Designing a minibinder for an Hsp20/alpha crystallin family protein

The target is an Hsp20/alpha crystallin family protein from a Limisphaerales bacterium.

Target sequence: MSQGSASSPQSNNHLTKKVEPAQPVWEPNVDVYVADQCIVIKAEIAGLQRDQLEVLIEGERIIRIRGYRTDICRPPGCRFLMMNISYGPFERVVELPPGYDLTMAKAVYVNGFLQISVPPLPNTTPKNRKTKKSPTKK

Starting binder sequence: MSKDEIVFDFAPAMKILKKLAKKYGVKKYIPRFVIGPNEKGNEEPFLRMEGASEELQKDIDKEFEEYMKKKEKEKQ

This is the structural model for those sequences.
Amino acid sequence: MSQGSASSPQSNNHLTKKVEPAQPVWEPNVDVYVADQCIVIKAEIAGLQRDQLEVLIEGERIIRIRGYRTDICRPPGCRFLMMNISYGPFERVVELPPGYDLTMAKAVYVNGFLQISVPPLPNTTPKNRKTKKSPTKK
Amino acid sequence: MSKDEIVFDFAPAMKILKKLAKKYGVKKYIPRFVIGPNEKGNEEPFLRMEGASEELQKDIDKEFEEYMKKKEKEKQ
Repeated sequence: MSQGSASSPQSNNHLTKKVEPAQPVWEPNVDVYVADQCIVIKAEIAGLQRDQLEVLIEGERIIRIRGYRTDICRPPGCRFLMMNISYGPFERVVELPPGYDLTMAKAVYVNGFLQISVPPLPNTTPKNRKTKKSPTKK
Repeated sequence: MSKDEIVFDFAPAMKILKKLAKKYGVKKYIPRFVIGPNEKGNEEPFLRMEGASEELQKDIDKEFEEYMKKKEKEKQ
């Protein structure tokens, strides 16, 4: 393979993903649970003071959480002895089971958590047994 | 204090997007709900449609802003 200047062999291609050096996209931790018939997505994303976060609804069952987290508390010139907290762009994709209506969701960002509550679709919760008895064909 | 955290209700926003998508002939779209602090100090969330033209996005901004103002009056 030609190393073209840009790519000395071992070069750049490994550690230098620096082609987009600011891009390692980290994934927030997420719990997804059902409570009070709603499904809740709870994402741990602390420290968004000057940054926006976005929630996208893709189709009927996919929600994408993304944004950027800036380390606003980092003193200039510091030297890390351990560095495990992720900053920069983040993204997490969650696919919900069928039966929930993302268009009726509500989101709250508080105490560093994003919590999205998604209610069930009106007639897809089969908890009620004789439901579709439906007969009703008309 | 905590009650002043950012809260976003998707339902009314989705109604606005559906109405405007129809007006502009957009059949498929991805709603984008922007939440969290921004230059305005997280005073109000806002609504985007991925890939919308400037014209469409201006209409979205206007209608969502009017909805939010009406919502504030109802709550005081």

All structures and binding effects described here are computed, and none has been measured.

What does V34L do in the binder's second strand? It is expected to reduce affinity. Val34 lies against the target's Gln52 and Glu54, whereas leucine keeps only Gln52. Valine branches close to the backbone, which may suit this strand position better, and it stays.

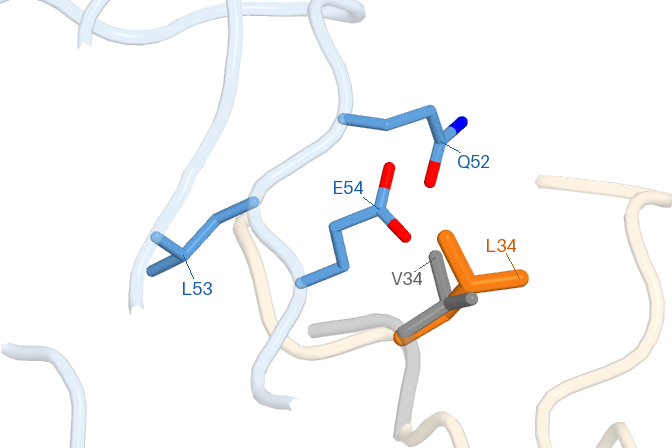
V34L beside the target's Gln52, Leu53 and Glu54, with the old side chain gray, the new one orange and target residues blue. Here and below, any dashes link polar atoms that lie close in one sampled model; the description keeps to bonds found in a majority of the models.

How does F8I fare in the first strand? Predicted binding is stronger, and this candidate becomes the best design so far. Both residues make the same backbone hydrogen bond with the target's Ala107, so direct contacts do not explain the gain. Isoleucine favors strands and may steady this one.

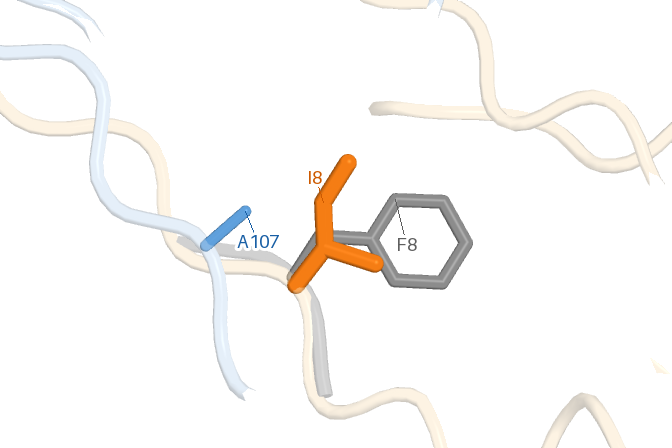
F8I with the target's Ala107.

With Ile8 in place, what follows from P31V + P37Y in the second strand? Predicted affinity falls sharply, and the pair is dropped. Val31 keeps proline's backbone hydrogen bond to the target's Ile57 but loses its close packing there. Tyr37 trades contact with the target's Arg50 and a backbone bond to Gln52 for a backbone bond to Asp51. Either replacement could be responsible.

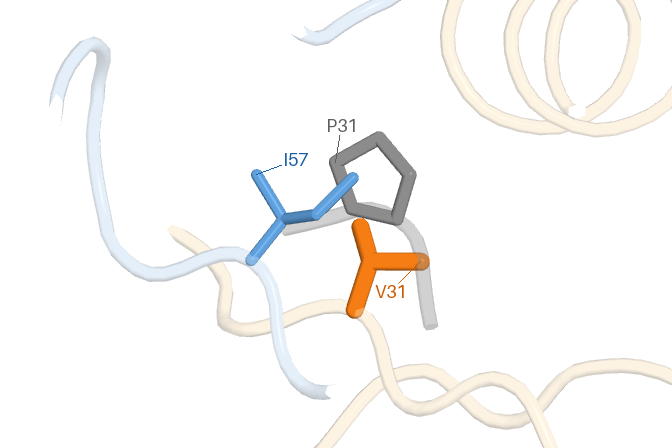
P31V with the target's Ile57.

Does I6V, which shortens a first-strand side chain, matter? Predicted binding is essentially unchanged, so Ile6 stays. Valine preserves the backbone hydrogen bond with the target's Tyr109, suggesting that isoleucine's extra carbon adds little.

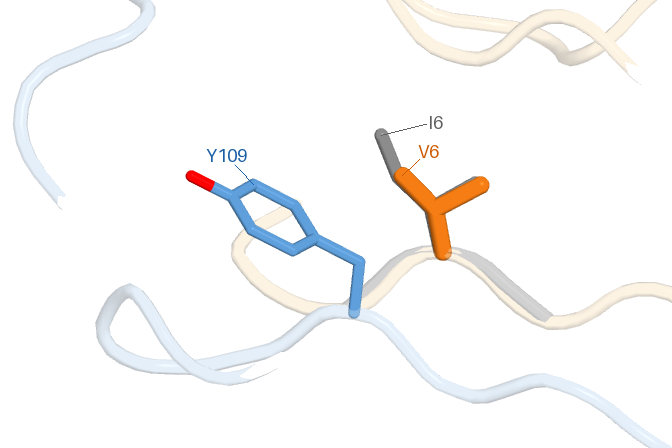
I6V with the target's Tyr109.

What about D4T, in the loop before that strand? Predicted affinity holds about level, and the replacement is not kept. Asp4 only grazes the target's Tyr109 and Val110, and threonine brushes these and Asn111. A charge this peripheral seems to matter little.

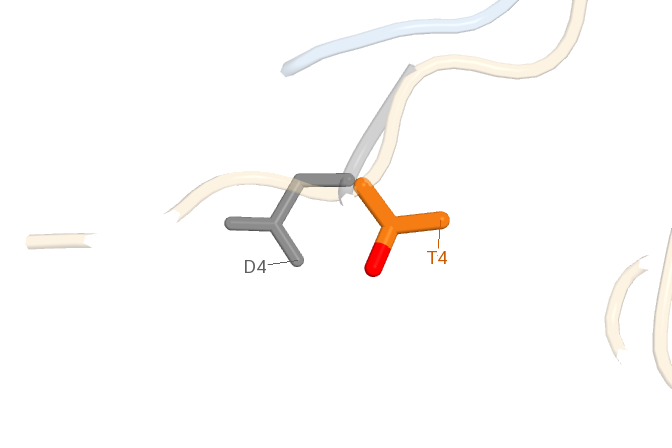
D4T, with no target residue near enough to be drawn.

What happens with I6A + I8A, both in the first strand? The candidate is predicted to bind much worse and is set aside. Ala8 retains the backbone bond to the target's Ala107, but Ala6 loses the one to Tyr109. Alanine favors strands less than isoleucine does, so the pair may loosen this edge of the binder.

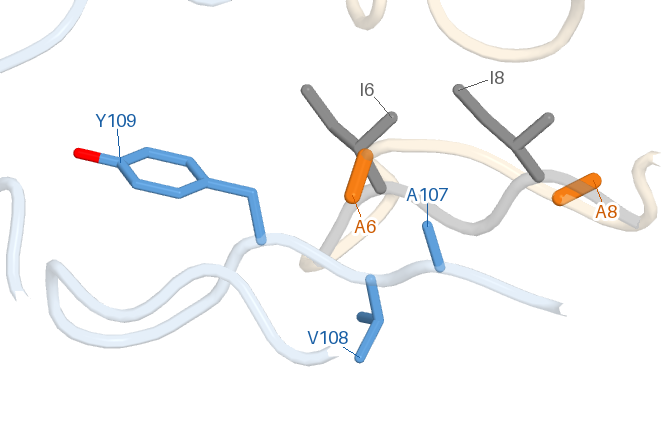
I6A + I8A with the target's Ala107, Val108 and Tyr109.

How does I6L + F10W compare, spanning the first strand and first helix? It is predicted to impair binding severely and is discarded. Leu6 still bonds to the backbone of the target's Tyr109. Phe10 nestles among the target's Ile57, Ala105 and Ala107, and tryptophan additionally reaches Val55, Leu102 and Ile116. More contact need not mean a better fit: the larger ring may crowd this hydrophobic patch, although Leu6 could also be the cause.

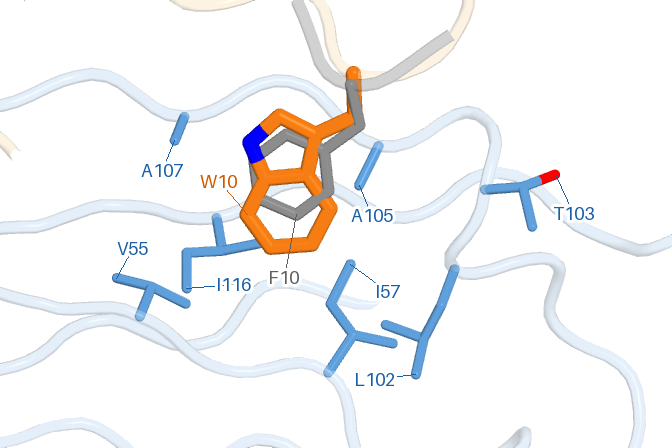
F10W among the target's Val55, Ile57, Leu102, Thr103, Ala105, Ala107 and Ile116.

What comes of R32Q, which removes a charge from the second strand? Predicted binding barely moves, and Arg32 remains. Arginine forms a salt bridge with the target's Glu54 but sits near its positively charged Arg66. Glutamine hydrogen-bonds to Glu54 and still rests against Leu56, so the lost attraction and the relieved repulsion may cancel.

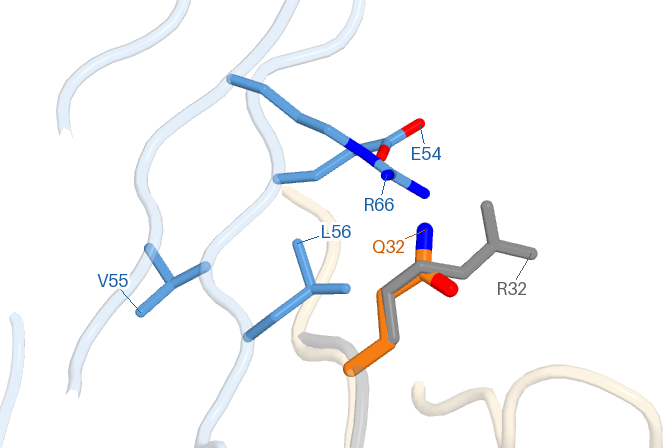
R32Q with the target's Glu54, Val55, Leu56 and Arg66.

And if I8E puts a charge into the first strand? Predicted affinity drops steeply, so Ile8 stays. The backbone bond to the target's Ala107 survives, but the binder's Val34 loses touch with the target's Gln52 and Glu54. A carboxylate may be poorly accommodated here, unsettling the binder beyond this strand.

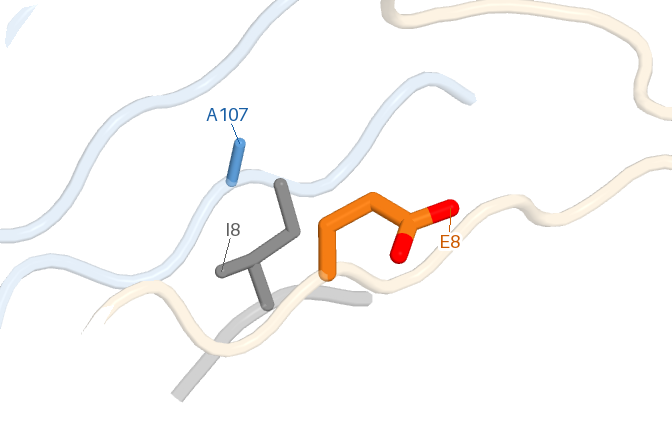
I8E with the target's Ala107.

Where does E5R + P31L lead, with one replacement in the opening loop and one in the second strand? Predicted binding is far weaker, and neither is kept. Glu5 touches the target's Val108 and Val110, and arginine only Val110. Leu31 preserves proline's contacts with the target's Ile57, though the binder's Phe33 loses its own. Proline's rigidity may matter, but the two effects cannot be separated.

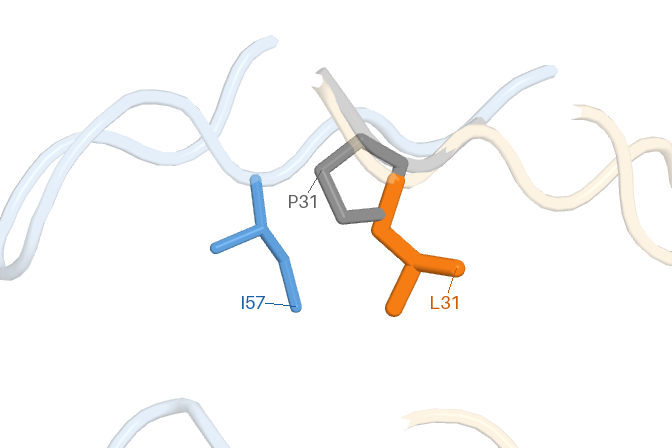
P31L with the target's Ile57.

What does F33Y, an added hydroxyl on the second strand, bring? It is expected to reduce affinity greatly and is not adopted. Like phenylalanine, tyrosine bonds to the backbone of the target's Val55 and leans on Ile57. These contacts do not explain the loss, but burying a polar group in hydrophobic surroundings could.

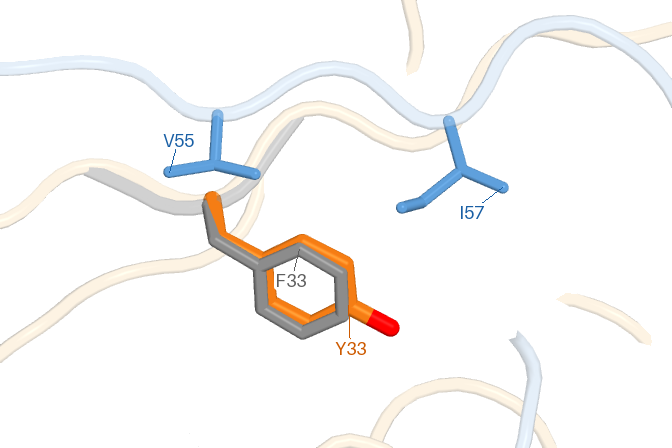
F33Y with the target's Val55 and Ile57.

How does F33M do at the same position? The candidate is predicted to bind about equally well, and Phe33 stays. Methionine keeps the same contacts with the target's Val55 and Ile57. Taken with the tyrosine result, this suggests that the site needs a nonpolar side chain, though not necessarily a ring.

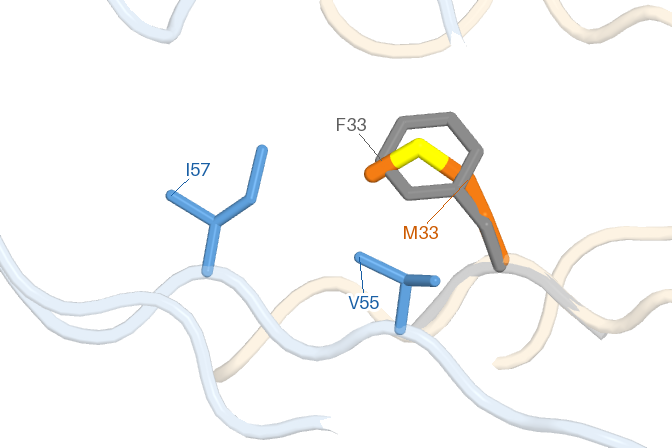
F33M with the target's Val55 and Ile57.

What is the effect of V7E + V34I, in the first and second strands? Predicted affinity is much the same, so the pair is left behind. Glu7 keeps valine's contact with the target's Val108 but loses Lys106, despite their opposite charges. Ile34 holds both Gln52 and Glu54 on the target, as valine does and leucine does not, consistent with a preference for branching near the backbone.

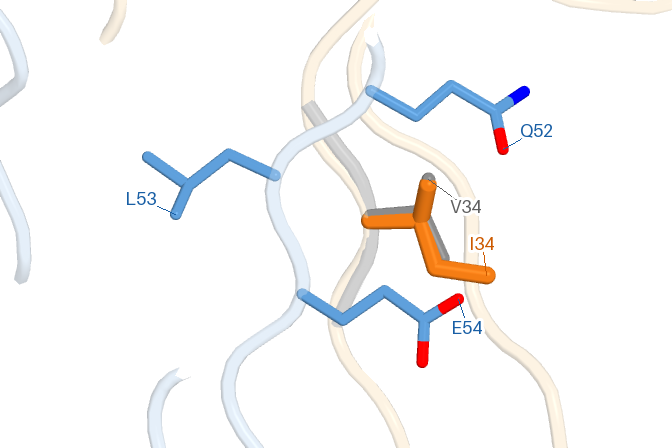
V34I with the target's Gln52, Leu53 and Glu54.

How does the second strand respond to I35P? Predicted binding weakens drastically, and Ile35 is retained. Isoleucine makes a backbone hydrogen bond with the target's Leu53 and sits against Leu53 and Tyr109. Proline still touches Leu53 but loses Tyr109 and the bond. Its lack of a backbone amide hydrogen probably interrupts the strand pairing.

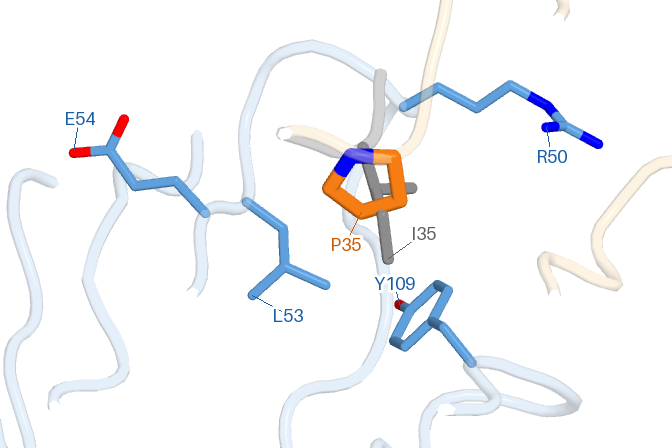
I35P with the target's Arg50, Leu53, Glu54 and Tyr109.

What about I6V + E43Q, in the first and third strands? The pair is predicted to improve binding and joins F8I in the best design so far. Val6 keeps the backbone bond to the target's Tyr109. Glu43 hardly reaches the target's Gln49, whereas glutamine hydrogen-bonds to the backbone of Leu48, Gln49 and Asp51. Since I6V alone is neutral, the gain likely comes from Gln43, whose amide can donate hydrogen bonds as a charged glutamate cannot.

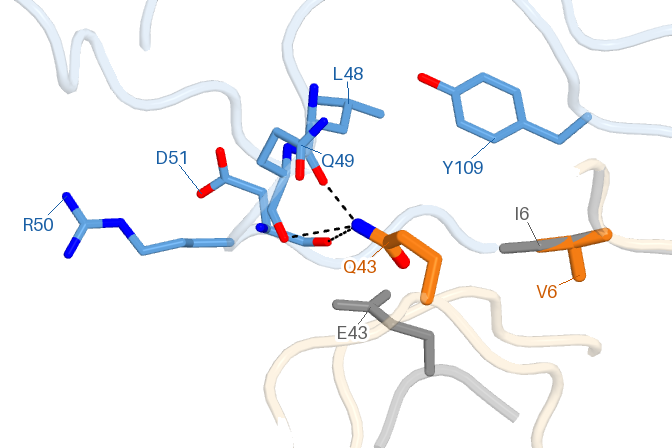
I6V + E43Q with the target's Leu48, Gln49, Arg50, Asp51 and Tyr109.

On this new background, what does I8A do? Predicted affinity falls, and Ile8 stays. The backbone bond to the target's Ala107 persists, but the binder's Gln43 loses its bond to the target's Asp51. With phenylalanine, glutamate and alanine all trailing isoleucine, a medium-sized, branched, nonpolar residue may best support the binder's shape.

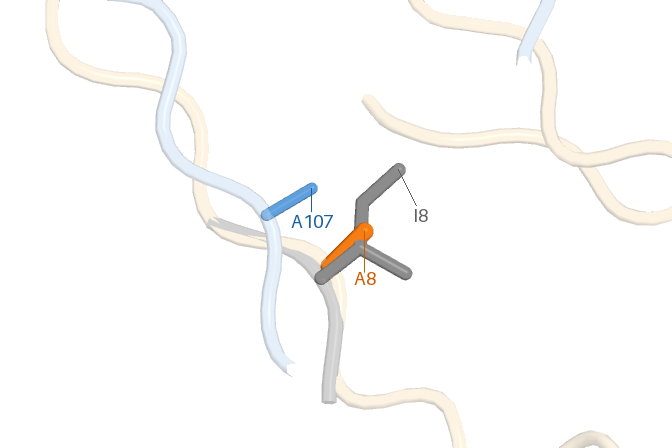
I8A with the target's Ala107.

How does I35Q + Q43S turn out, in the second and third strands? It is predicted to bind far worse and is not carried forward. Gln35 keeps the backbone bond to the target's Leu53 but gives up isoleucine's hydrophobic packing with Leu53 and Tyr109. Ser43, probably too short to reach the loop that glutamine bonds to, makes no lasting target contact. Both losses may contribute.

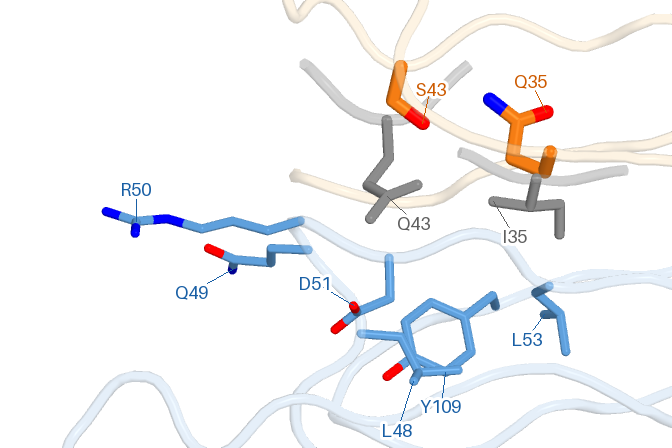
I35Q + Q43S with the target's Leu48, Gln49, Arg50, Asp51, Leu53 and Tyr109.

What results from E5W + P31E, in the opening loop and second strand? Predicted binding is much weaker, and both are dropped. Trp5 keeps contact with the target's Val110 but loses Val108. Glu31 forfeits proline's backbone bond and packing with the target's Ile57. A charge may be unwelcome beside that nonpolar residue, though neither replacement is tested alone.

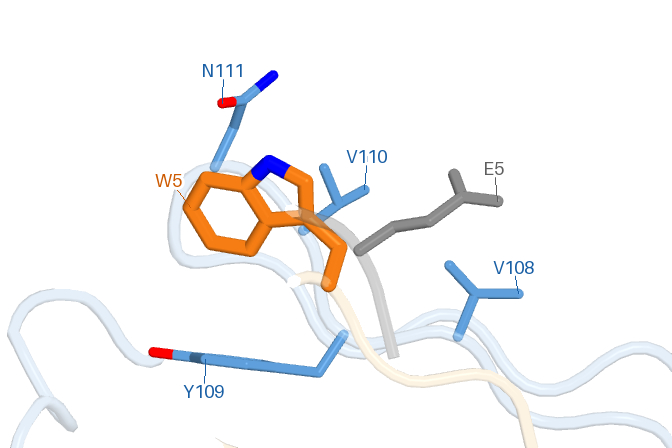
E5W with the target's Val108, Tyr109, Val110 and Asn111.

The best design overall carries I6V + F8I + E43Q. It is predicted to bind far better than the starting binder, and its interface is modelled with confidence.

Final binder sequence: MSKDEVVIDFAPAMKILKKLAKKYGVKKYIPRFVIGPNEKGNQEPFLRMEGASEELQKDIDKEFEEYMKKKEKEKQ

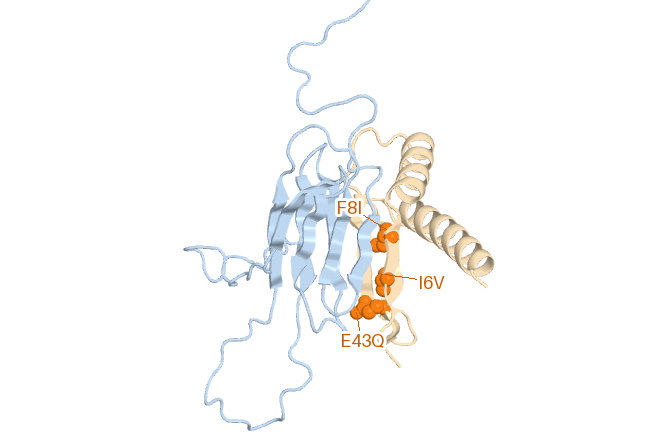
The final complex, with the target pale blue, the binder pale orange and side chains that differ from the start as orange spheres.

The predictions favor a binder that pairs backbones with two stretches of this target. Binder positions 6, 8, 10 and 11 bond to the target's Tyr109, Ala107, Ala105 and Thr103, while positions 31, 33 and 35 bond to Ile57, Val55 and Leu53.

The favored binder side chains are mostly nonpolar: valine or isoleucine at 6 and 34, isoleucine at 8 and 35, and phenylalanine or methionine at 33. Glutamine at 43 adds hydrogen bonds to a target loop, and position 32 accepts arginine or glutamine. Phe10 and the prolines at 31 and 37 are worth keeping, although their replacements are only tested in pairs.

The predictions argue against alanine or glutamate at 8, tyrosine at 33, leucine at 34 and proline at 35. More broadly, they favor intact strand pairing and well-fitted hydrophobic side chains over simply touching more of the target.